The target was an HxlR family transcriptional regulator from Alphaproteobacteria, possibly a single domain of the full protein, with the sequence: MVLDRIGDKWAVLILILLQTEPRRFNQLRRGIEGISQKMLAQTLRSLERDGLVSRRAFATVPVTVEYAITPLGRTLAETVDALRIWAETHISAVVEAQRDYDRRQEGEAAQAA

The starting design was an 85-residue minibinder of three helices: SEEEYEKIKKELKELKAEFEKAAKEKGIENSIAGKFVLFLFDIDLDALAFYYKEYAGTDPDKVKEIFSKYREYAERYKNVIKKLQ

Modelled complex:
């Protein structure tokens, strides 16, 4: 499910890295600190199944297999960038909204007691 | 250079710790926004490490571009922390 991918650190990181250029499995595995081979394979499979990443074979000797971001995947990476900007721009408004809510709940709890 | 990379990496780690402290003091560390900013710190650190490992020693102009980008992110994180204070 696409929403599960947005909350997945490995999925988001892989989309960002593939946004710049296609990459091979071992390039991602060796370059992403802390990811296991199993987790990388599962994440890439999930991204491919969702249509966010494609797997491409090139006629080299031996055959080169690369993962690439799709047009759909690029739209999702751009949406993540928009969320970064939103959070950076509006975090103080979120803090204020939470404090306003908490003050109302405290007033309501005190009134009910 | 590796020296520059280590400086940027250290700065981002210190900014993450500073953000965690400020977010906890303001009570928003577990909010959607607070969690997302912490998530972005981790993404940025991992991506910086990947790009440096990929281009160091082979493409110095790309390394300069990467460092410029992550210095910009560091400045944006400083502004976010200011908004919490």
């Amino acid at each position: 499910m696409v929403l599960d991918r947005i909350g997945d650190k490995w999925a988001v990181l892989i989309l960002i890295l593939l946004q710049t250029e296609p990459r091979r499995f071992n390039q991602l595995r060796r370059g992403i600190e802390g990811i296991s081979q199993k987790m990388l394979a599962q994440t890439l499979r999930s991204l491919e199944r969702d249509g966010l990443v494609s797997r491409r074979a090139f006629a080299t000797v031996p055959v080169t297999v690369e993962y690439a971001i799709t047009p759909l995947g690029r739209t999702l990476a751009e949406t993540v960038d928009a969320l970064r900007i939103w959070a950076e721009t509006h975090i103080s408004a979120v803090v204020e909204a939470q404090r306003d809510y908490d003050r109302r709940q405290e007033g309501e709890a005190a009134q009910a007691a | 250079s590796e020296e520059e990379y280590e400086k940027i990496k250290k700065e981002l780690k210190e900014l993450k710790a500073e953000f965690e402290k400020a977010a906890k003091e303001k009570g928003i560390e577990n909010s959607i926004a607070g969690k997302f900013v912490l998530f972005l710190f981790d993404i940025d650190l991992d991506a910086l490490a990947f790009y440096y490992k990929e281009y160091a020693g082979t493409d110095p102009d790309k390394v300069k571009e990467i460092f410029s980008k992550y210095r910009e992110y560091a400045e944006r994180y400083k502004n976010v922390i200011k908004k919490l204070q």

The site was largely helical. One part ran from target Ile6 to Glu33, with nonpolar residues such as Val12, Leu13 and Leu17 among charged ones such as Lys9 and Arg23. The other lay between target Val80 and Gln98 and included Arg84, Trp86 and Ile91. The binder's second helix spanned both parts, while its first and third helices met the latter. All structures and binding effects described here came from prediction rather than measurement.

## Mutant 1: E54Y

E54Y probably made no real difference to predicted affinity, and the starting design was retained. Binder Glu54, in the second helix, had formed a salt bridge with target Arg23 and a hydrogen bond with Gln27, but lay near the like charge of Glu21. Tyrosine packed against all three and kept the hydrogen bond. Added packing and relief of repulsion may have offset the lost salt bridge.

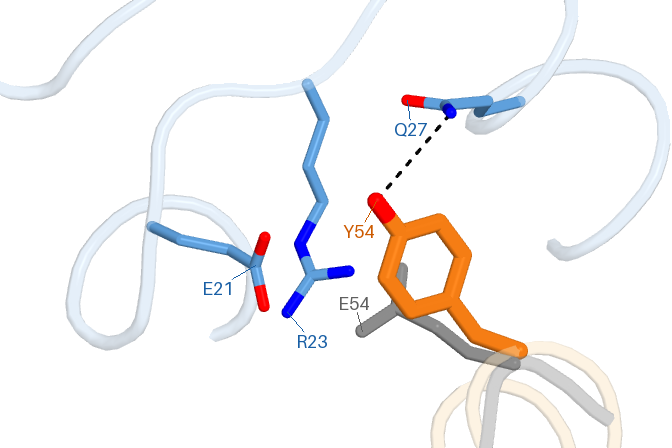
E54Y beside target Glu21, Arg23 and Gln27, with the old side chain in gray, the new one in orange and target residues in blue. Throughout, dashed lines are the polar contacts of just the one model drawn; the description keeps to bonds found in a majority of the models.

## Mutant 2: F39D+I43F+F50L

The F39D+I43F+F50L mutant was predicted to bind far more weakly than the starting design. All three positions lay in the second helix. Binder Phe39 had covered target Asp8, Lys9 and Val12; binder Ile43 had touched Lys9, Val12 and Leu13; and binder Phe50 had filled a pocket lined by Leu17, Arg23, Gln27, Leu28, Gly31 and Ile32. The mutant could not be placed reliably on the target, so charge near Asp8, crowding and an underfilled pocket all remained possible causes.

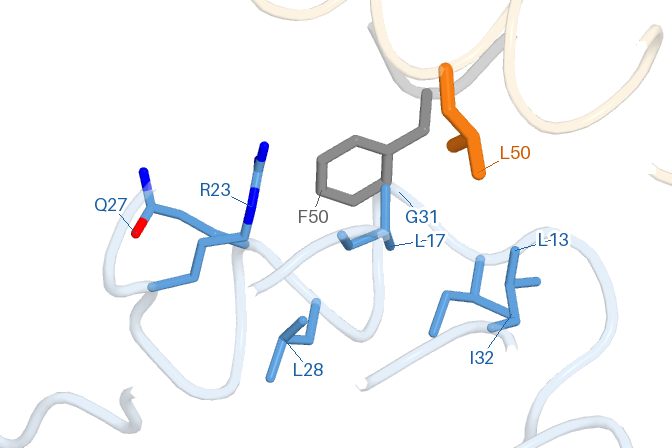
F50L among target Leu13, Leu17, Arg23, Gln27, Leu28, Gly31 and Ile32.

## Mutant 3: E25R+D46L+K62M

Once E25R+D46L+K62M was introduced, binding was expected to increase, and this became the best design so far. Binder Asp46, in the second helix, had paired with target Lys9 and touched Leu13. Leucine gave up the salt bridge but packed against target Lys9, Trp10, Leu13 and Glu33. Binder positions 25 and 62 had no lasting target contact before or after. Broader nonpolar burial was a plausible explanation, although D46L was not tested alone.

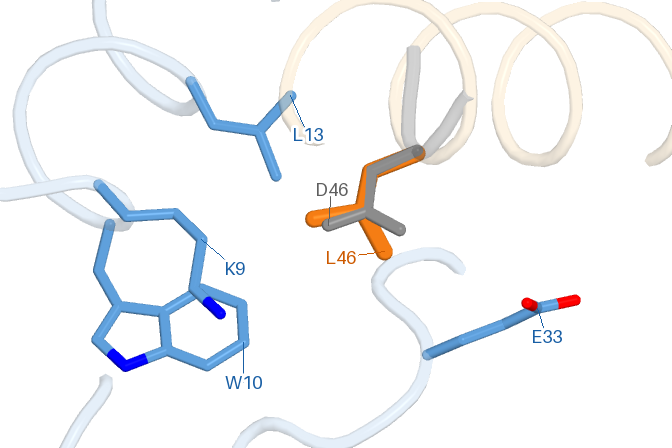
D46L with target Lys9, Trp10, Leu13 and Glu33.

## Mutant 4: I43V

With I43V in place, predicted binding was about the same as for the best design so far, and the change was not kept. Valine, one methylene group smaller than isoleucine, lost contact with target Lys9 but still reached Val12 and Leu13. That nonpolar pair appeared sufficient to support binder position 43.

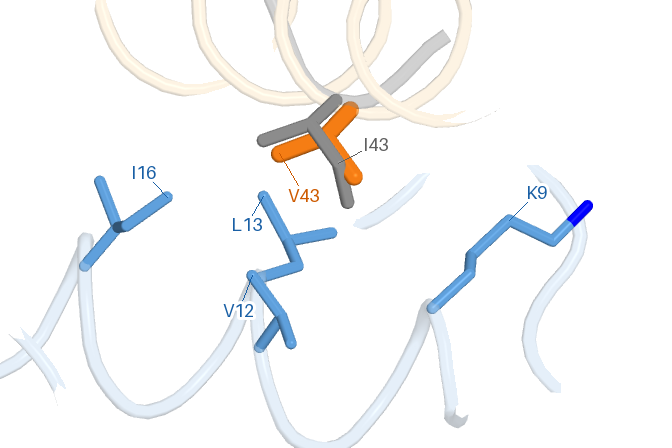
I43V near target Lys9, Val12, Leu13 and Ile16.

## Mutant 5: I28V+G34A+I43M

The prediction for I28V+G34A+I43M was a probable loss of affinity. Shortening the binder's loop residue Ile28 removed its contact with target Ile91, leaving Val95. In the second helix, binder Ala34 only grazed Ile91, and binder Met43 kept the partners of isoleucine. Binder Phe39 also left target Asp8, and binder Lys83 lost its hydrogen bond to the target's Thr89 backbone. Looser packing around Ile91 may have contributed.

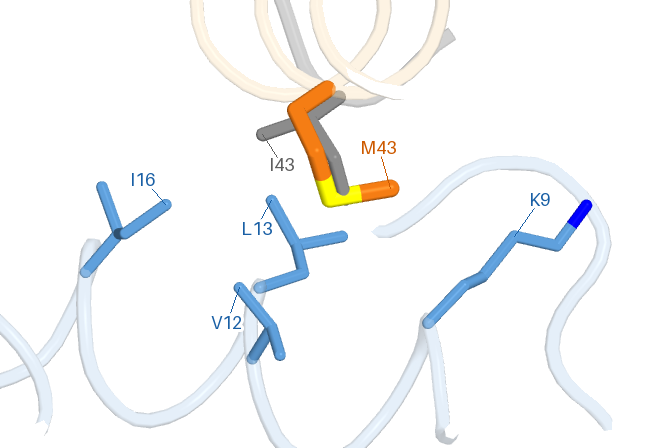
I43M alongside target Lys9, Val12, Leu13 and Ile16.

## Mutant 6: D42Q+A47L+F50H

The D42Q+A47L+F50H mutant was a far weaker binder in the prediction than the best design so far. Binder Asp42 had only brushed target Lys9, and binder Ala47 had sat just within reach of Leu13 and Leu17. No dependable arrangement of the complex emerged. A polar histidine may have suited the Phe50 pocket poorly, or leucine may have crowded the helix, but these effects could not be separated.

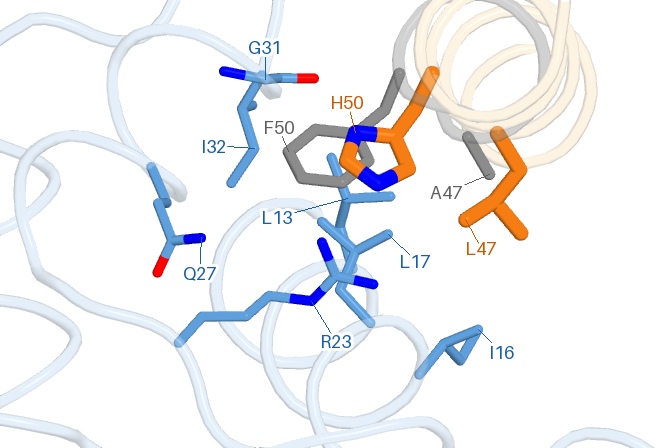
F50H and A47L with target Leu13, Ile16, Leu17, Arg23, Gln27, Gly31 and Ile32.

## Mutant 7: R76V

After R76V, binding was expected to stay level with the best design so far, which was retained. Binder Arg76, in the third helix, had formed a salt bridge with target Glu88 while lying near the positive Arg84. Valine packed against both, removing attraction and repulsion together. Other adjustments may also have balanced: binder Tyr73 and Asn79 gained hydrogen bonds to target Asp81 and Glu88, respectively, while binder Phe19 left target Ile91.

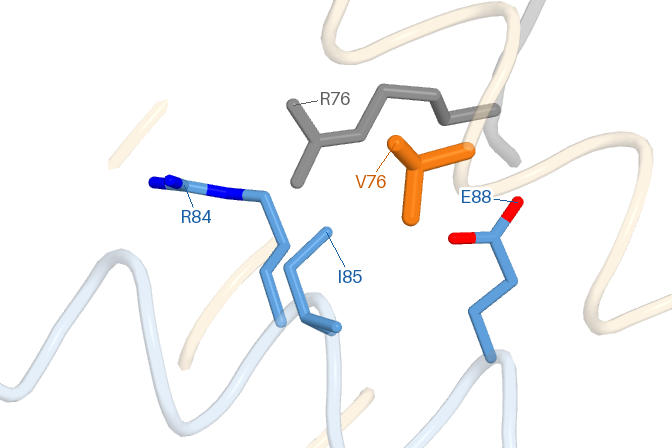
R76V beside target Arg84, Ile85 and Glu88.

## Mutant 8: F36I

With F36I in place, modelled binding was stronger than for the best design so far, and the change was carried forward. Binder Phe36, in the second helix, had rested on target Leu83 and Arg84. Isoleucine kept Leu83 and reached Trp86 and Ala87 instead, while binder Ala33 and Val37 also met Ala87. The smaller, branched side chain seemed to let the helices nest more closely, although binder Tyr73 and Val80 lost their packing on target Arg84 and Ile91, respectively.

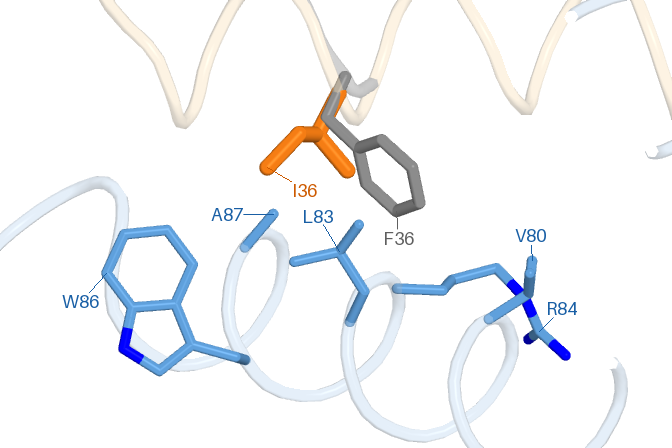
F36I with target Val80, Leu83, Arg84, Trp86 and Ala87.

## Mutant 9: I36M+V37K+L84D

For I36M+V37K+L84D, the prediction indicated a large loss of affinity. Binder Met36 and Lys37 kept the contacts of their predecessors, although lysine brought a charge against target Ala87. Near the end of the third helix, binder Leu84 had packed on target Ile91, whereas aspartate merely skimmed Ser92 and Arg99. Binder Ala33 also lost target Trp86. Replacing nonpolar residues with charges on this hydrophobic surface was a likely, though untested, cause.

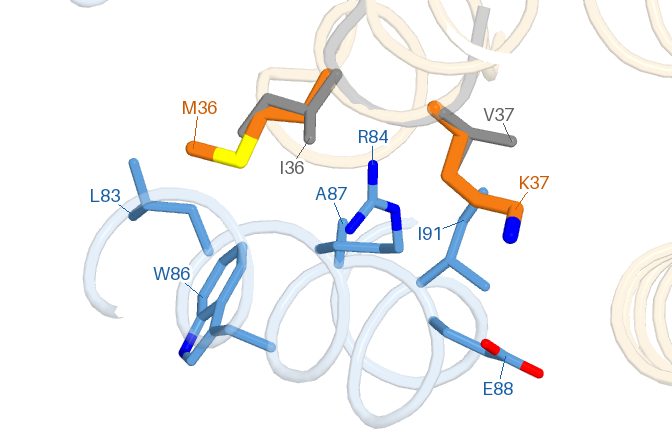
I36M and V37K near target Leu83, Arg84, Trp86, Ala87, Glu88 and Ile91.

## Mutant 10: E14D

The E14D mutant was essentially no different in predicted binding from the best design so far and was not kept. Binder position 14, in the first helix, made no persistent target contact with either residue, and the change preserved its negative charge.

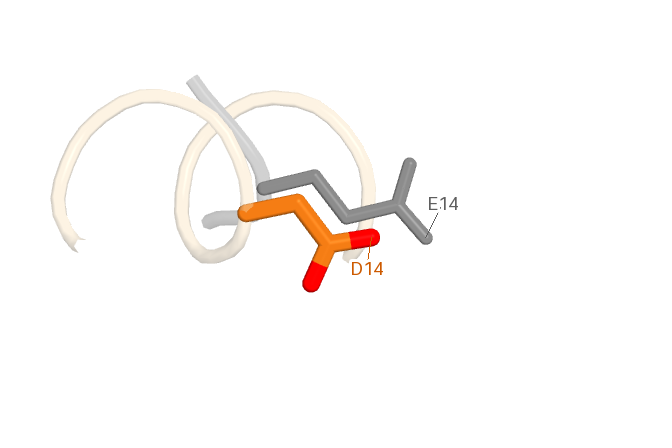
E14D, with no target residue close enough to be drawn.

## Mutant 11: Y73L

Once Y73L was introduced, binding was expected to remain about level, and the best design so far stood. Binder Tyr73, in the third helix, had no stable target contact in that design, and leucine only just reached target Arg84. Binder Ala33 and Val37 lost target Ala87 while binder Val80 regained target Ile91, suggesting a rearrangement with little net effect.

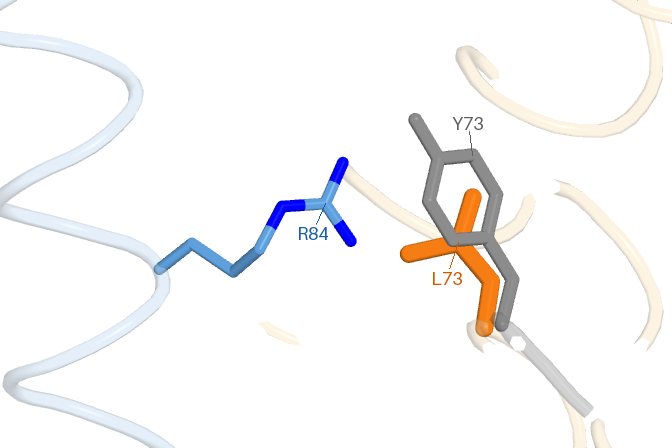
Y73L next to target Arg84.

## Mutant 12: I36L+I43L+F50I

With I36L+I43L+F50I in place, predicted binding was far weaker than for the best design so far. Binder Leu36 kept its partners, and binder Leu43 lost target Lys9, as valine had without evident cost. Binder Ile50 still touched target Leu17, Gly31 and Ile32 but no longer reached Arg23, Gln27 or Leu28. The partly emptied pocket was the most conspicuous difference, though not an isolated one.

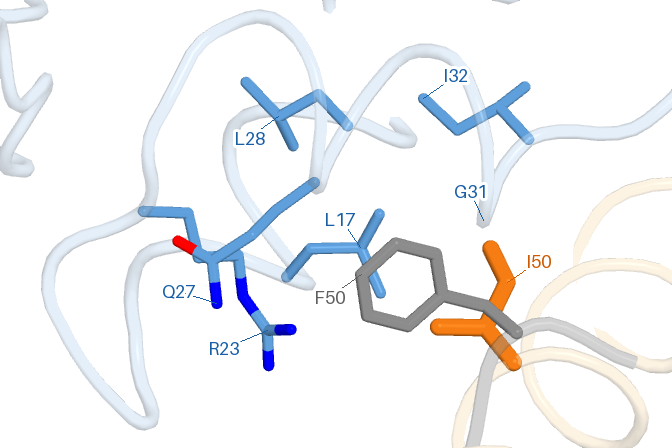
F50I among target Leu17, Arg23, Gln27, Leu28, Gly31 and Ile32.

## Mutant 13: F50Y+Y51R+L84E

F50Y+Y51R+L84E gave a large drop in predicted affinity. Binder Tyr50 formed hydrogen bonds with target Arg23 and the Gln27 backbone but lost Leu28. In the second helix, binder Arg51 abandoned the contact that tyrosine had made with target Leu17. Binder Glu84 left target Ile91 for a hydrogen bond with Ser92, packing on Val95 and a salt bridge with Arg99. The new polar interactions apparently failed to repay the lost hydrophobic burial.

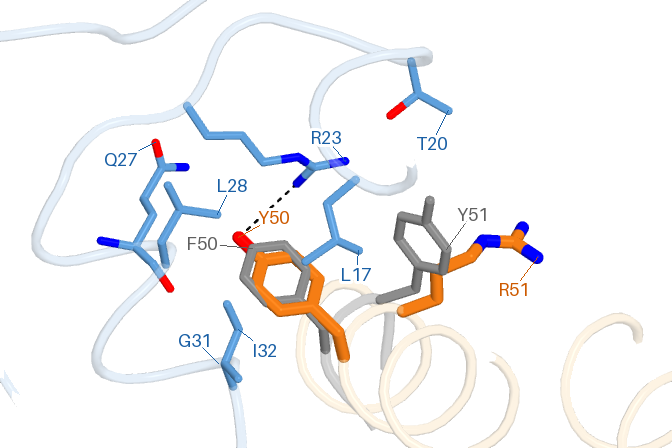
F50Y and Y51R with target Leu17, Thr20, Arg23, Gln27, Leu28, Gly31 and Ile32.

## Mutant 14: F39Y+L40R+V80A

The F39Y+L40R+V80A mutant was modelled as a weaker binder than the best design so far. Binder Tyr39 formed a hydrogen bond with the target's Ile6 backbone and packed along Gly7 to Lys9, losing Val12. Binder Arg40, in the second helix, lay against target Arg84 as leucine had, but now with a like charge. In the third helix, binder Ala80 scarcely reached target Glu88, which valine had covered. Both repulsion and reduced packing could have contributed.

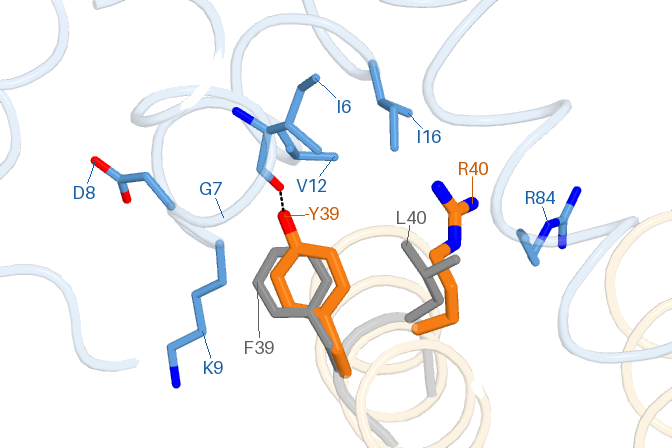
F39Y and L40R near target Ile6, Gly7, Asp8, Lys9, Val12, Ile16 and Arg84.

## Mutant 15: E20K+L40M+Y51F

After E20K+L40M+Y51F, binding was expected to increase relative to the best design so far, and all three changes were carried forward. Binder Phe51 kept target Leu17 and added Thr20. Binder Met40 packed on target Arg84 as leucine had, and binder position 20, in the first helix, remained without steady contact. Binder Tyr73 and Val80 regained target Arg84 and Ile91, respectively. Removing the hydroxyl at position 51 may have favored nonpolar packing, but no single change could be credited.

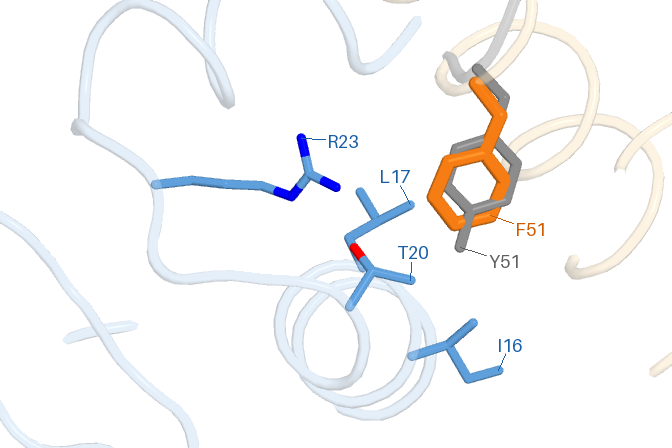
Y51F beside target Ile16, Leu17, Thr20 and Arg23.

## Mutant 16: L84P

With L84P in place, computed binding was far weaker than for the best design so far. Proline lost the packing of binder Leu84 on target Ile91 and only grazed Ser92. Neighboring binder Lys83 also lost its hydrogen bonds to the backbone of target Glu88 and Thr89. Proline lacks an amide hydrogen and may have distorted the helix end, compounding the loss of Ile91 also seen with aspartate and glutamate.

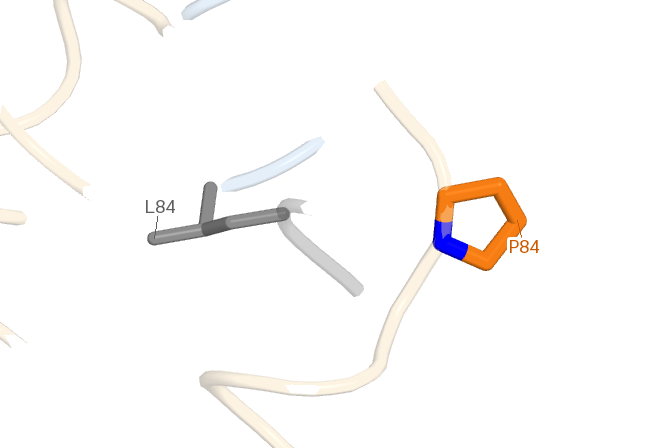
L84P, with the old binder laid onto the new pose and no target residue close enough to be drawn.

## Mutant 17: A33Y+A47L+E54Y

The prediction for A33Y+A47L+E54Y was a large loss of affinity. Binder Tyr33 kept target Trp86, Ala87 and Ile91, adding Val94 and a hydrogen bond to the Ala87 backbone. Binder Leu47 packed on target Leu13, Ile16 and Leu17, while binder Tyr54 exchanged the Arg23 salt bridge for packing on Gln27. However, binder Phe19 and Ile28 both left target Ile91, and Ile28 also left Val95. Since E54Y alone had been neutral in the starting design, bulk replacing the alanines may have displaced these contacts.

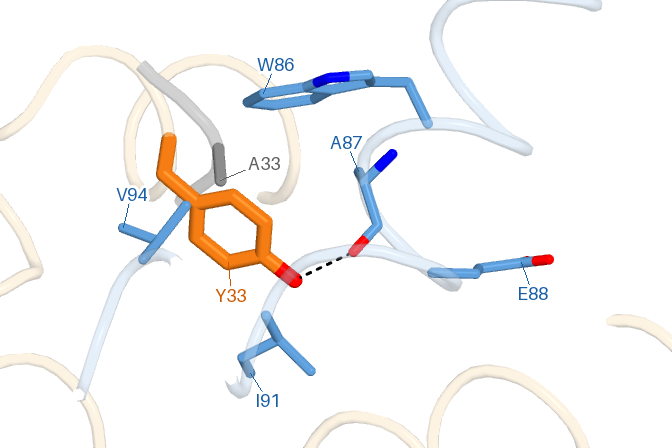
A33Y with target Trp86, Ala87, Glu88, Ile91 and Val94.

## Mutant 18: F50L

The F50L mutant was predicted to bind far more weakly than the best design so far. Like isoleucine, leucine kept target Leu17, Gly31 and Ile32 but lost Arg23, Gln27 and Leu28, and binder Leu46 left target Glu33. This change was therefore sufficient by itself for a large predicted loss, suggesting that the pocket needed the reach of the phenyl ring.

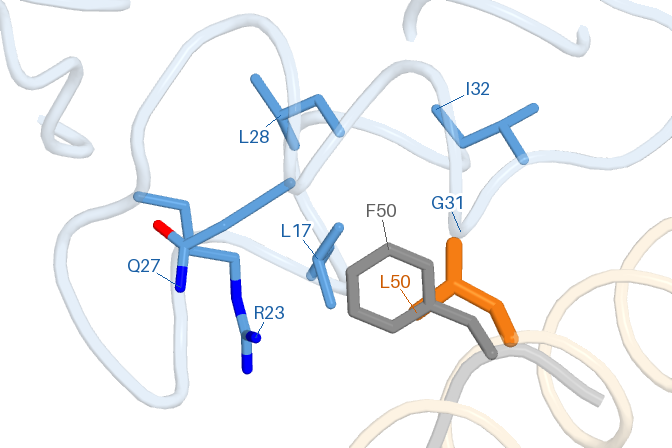
F50L in relation to target Leu17, Arg23, Gln27, Leu28, Gly31 and Ile32.

## The resulting design

The best design overall was mutant 15, carrying E20K+E25R+F36I+L40M+D46L+Y51F+K62M. It had a confidently modelled interface and was predicted to bind far more strongly than the starting design. Its sequence was: SEEEYEKIKKELKELKAEFKKAAKRKGIENSIAGKIVLFMFDIDLLALAFFYKEYAGTDPDMVKEIFSKYREYAERYKNVIKKLQ

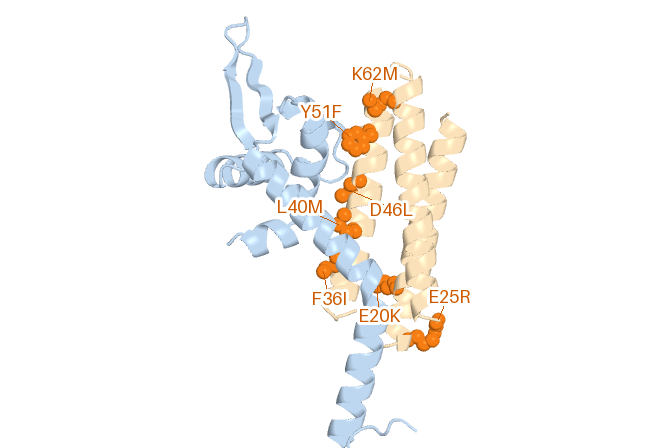
The final complex, with the target in pale blue, the binder in pale orange and side chains differing from the start as orange spheres.

The predictions favored a largely nonpolar face along the binder's second helix. Its clearest requirement was phenylalanine at position 50, between target Leu17 and Ile32; every mutant replacing it fared far worse. A compact isoleucine suited binder position 36, against target Leu83, Trp86 and Ala87, and isoleucine or valine suited position 43. Binder Leu46, Met40 and Phe51 belonged to improved combinations, with their individual contributions unresolved.

The predictions also favored keeping target Ile91 enclosed by binder Phe19, Ile28, Ala33, Val80 and especially Leu84, with binder Lys83 bonded to the nearby target backbone. The salt bridges of binder Glu54 and Arg76, each beside a like charge, were replaceable. The clearest changes to avoid were a smaller aliphatic residue at binder position 50 and proline at 84. Evidence from combined changes also argued against charges at binder positions 37, 39, 51 and 84, arginine facing target Arg84 from position 40, and bulk at positions 33 and 47.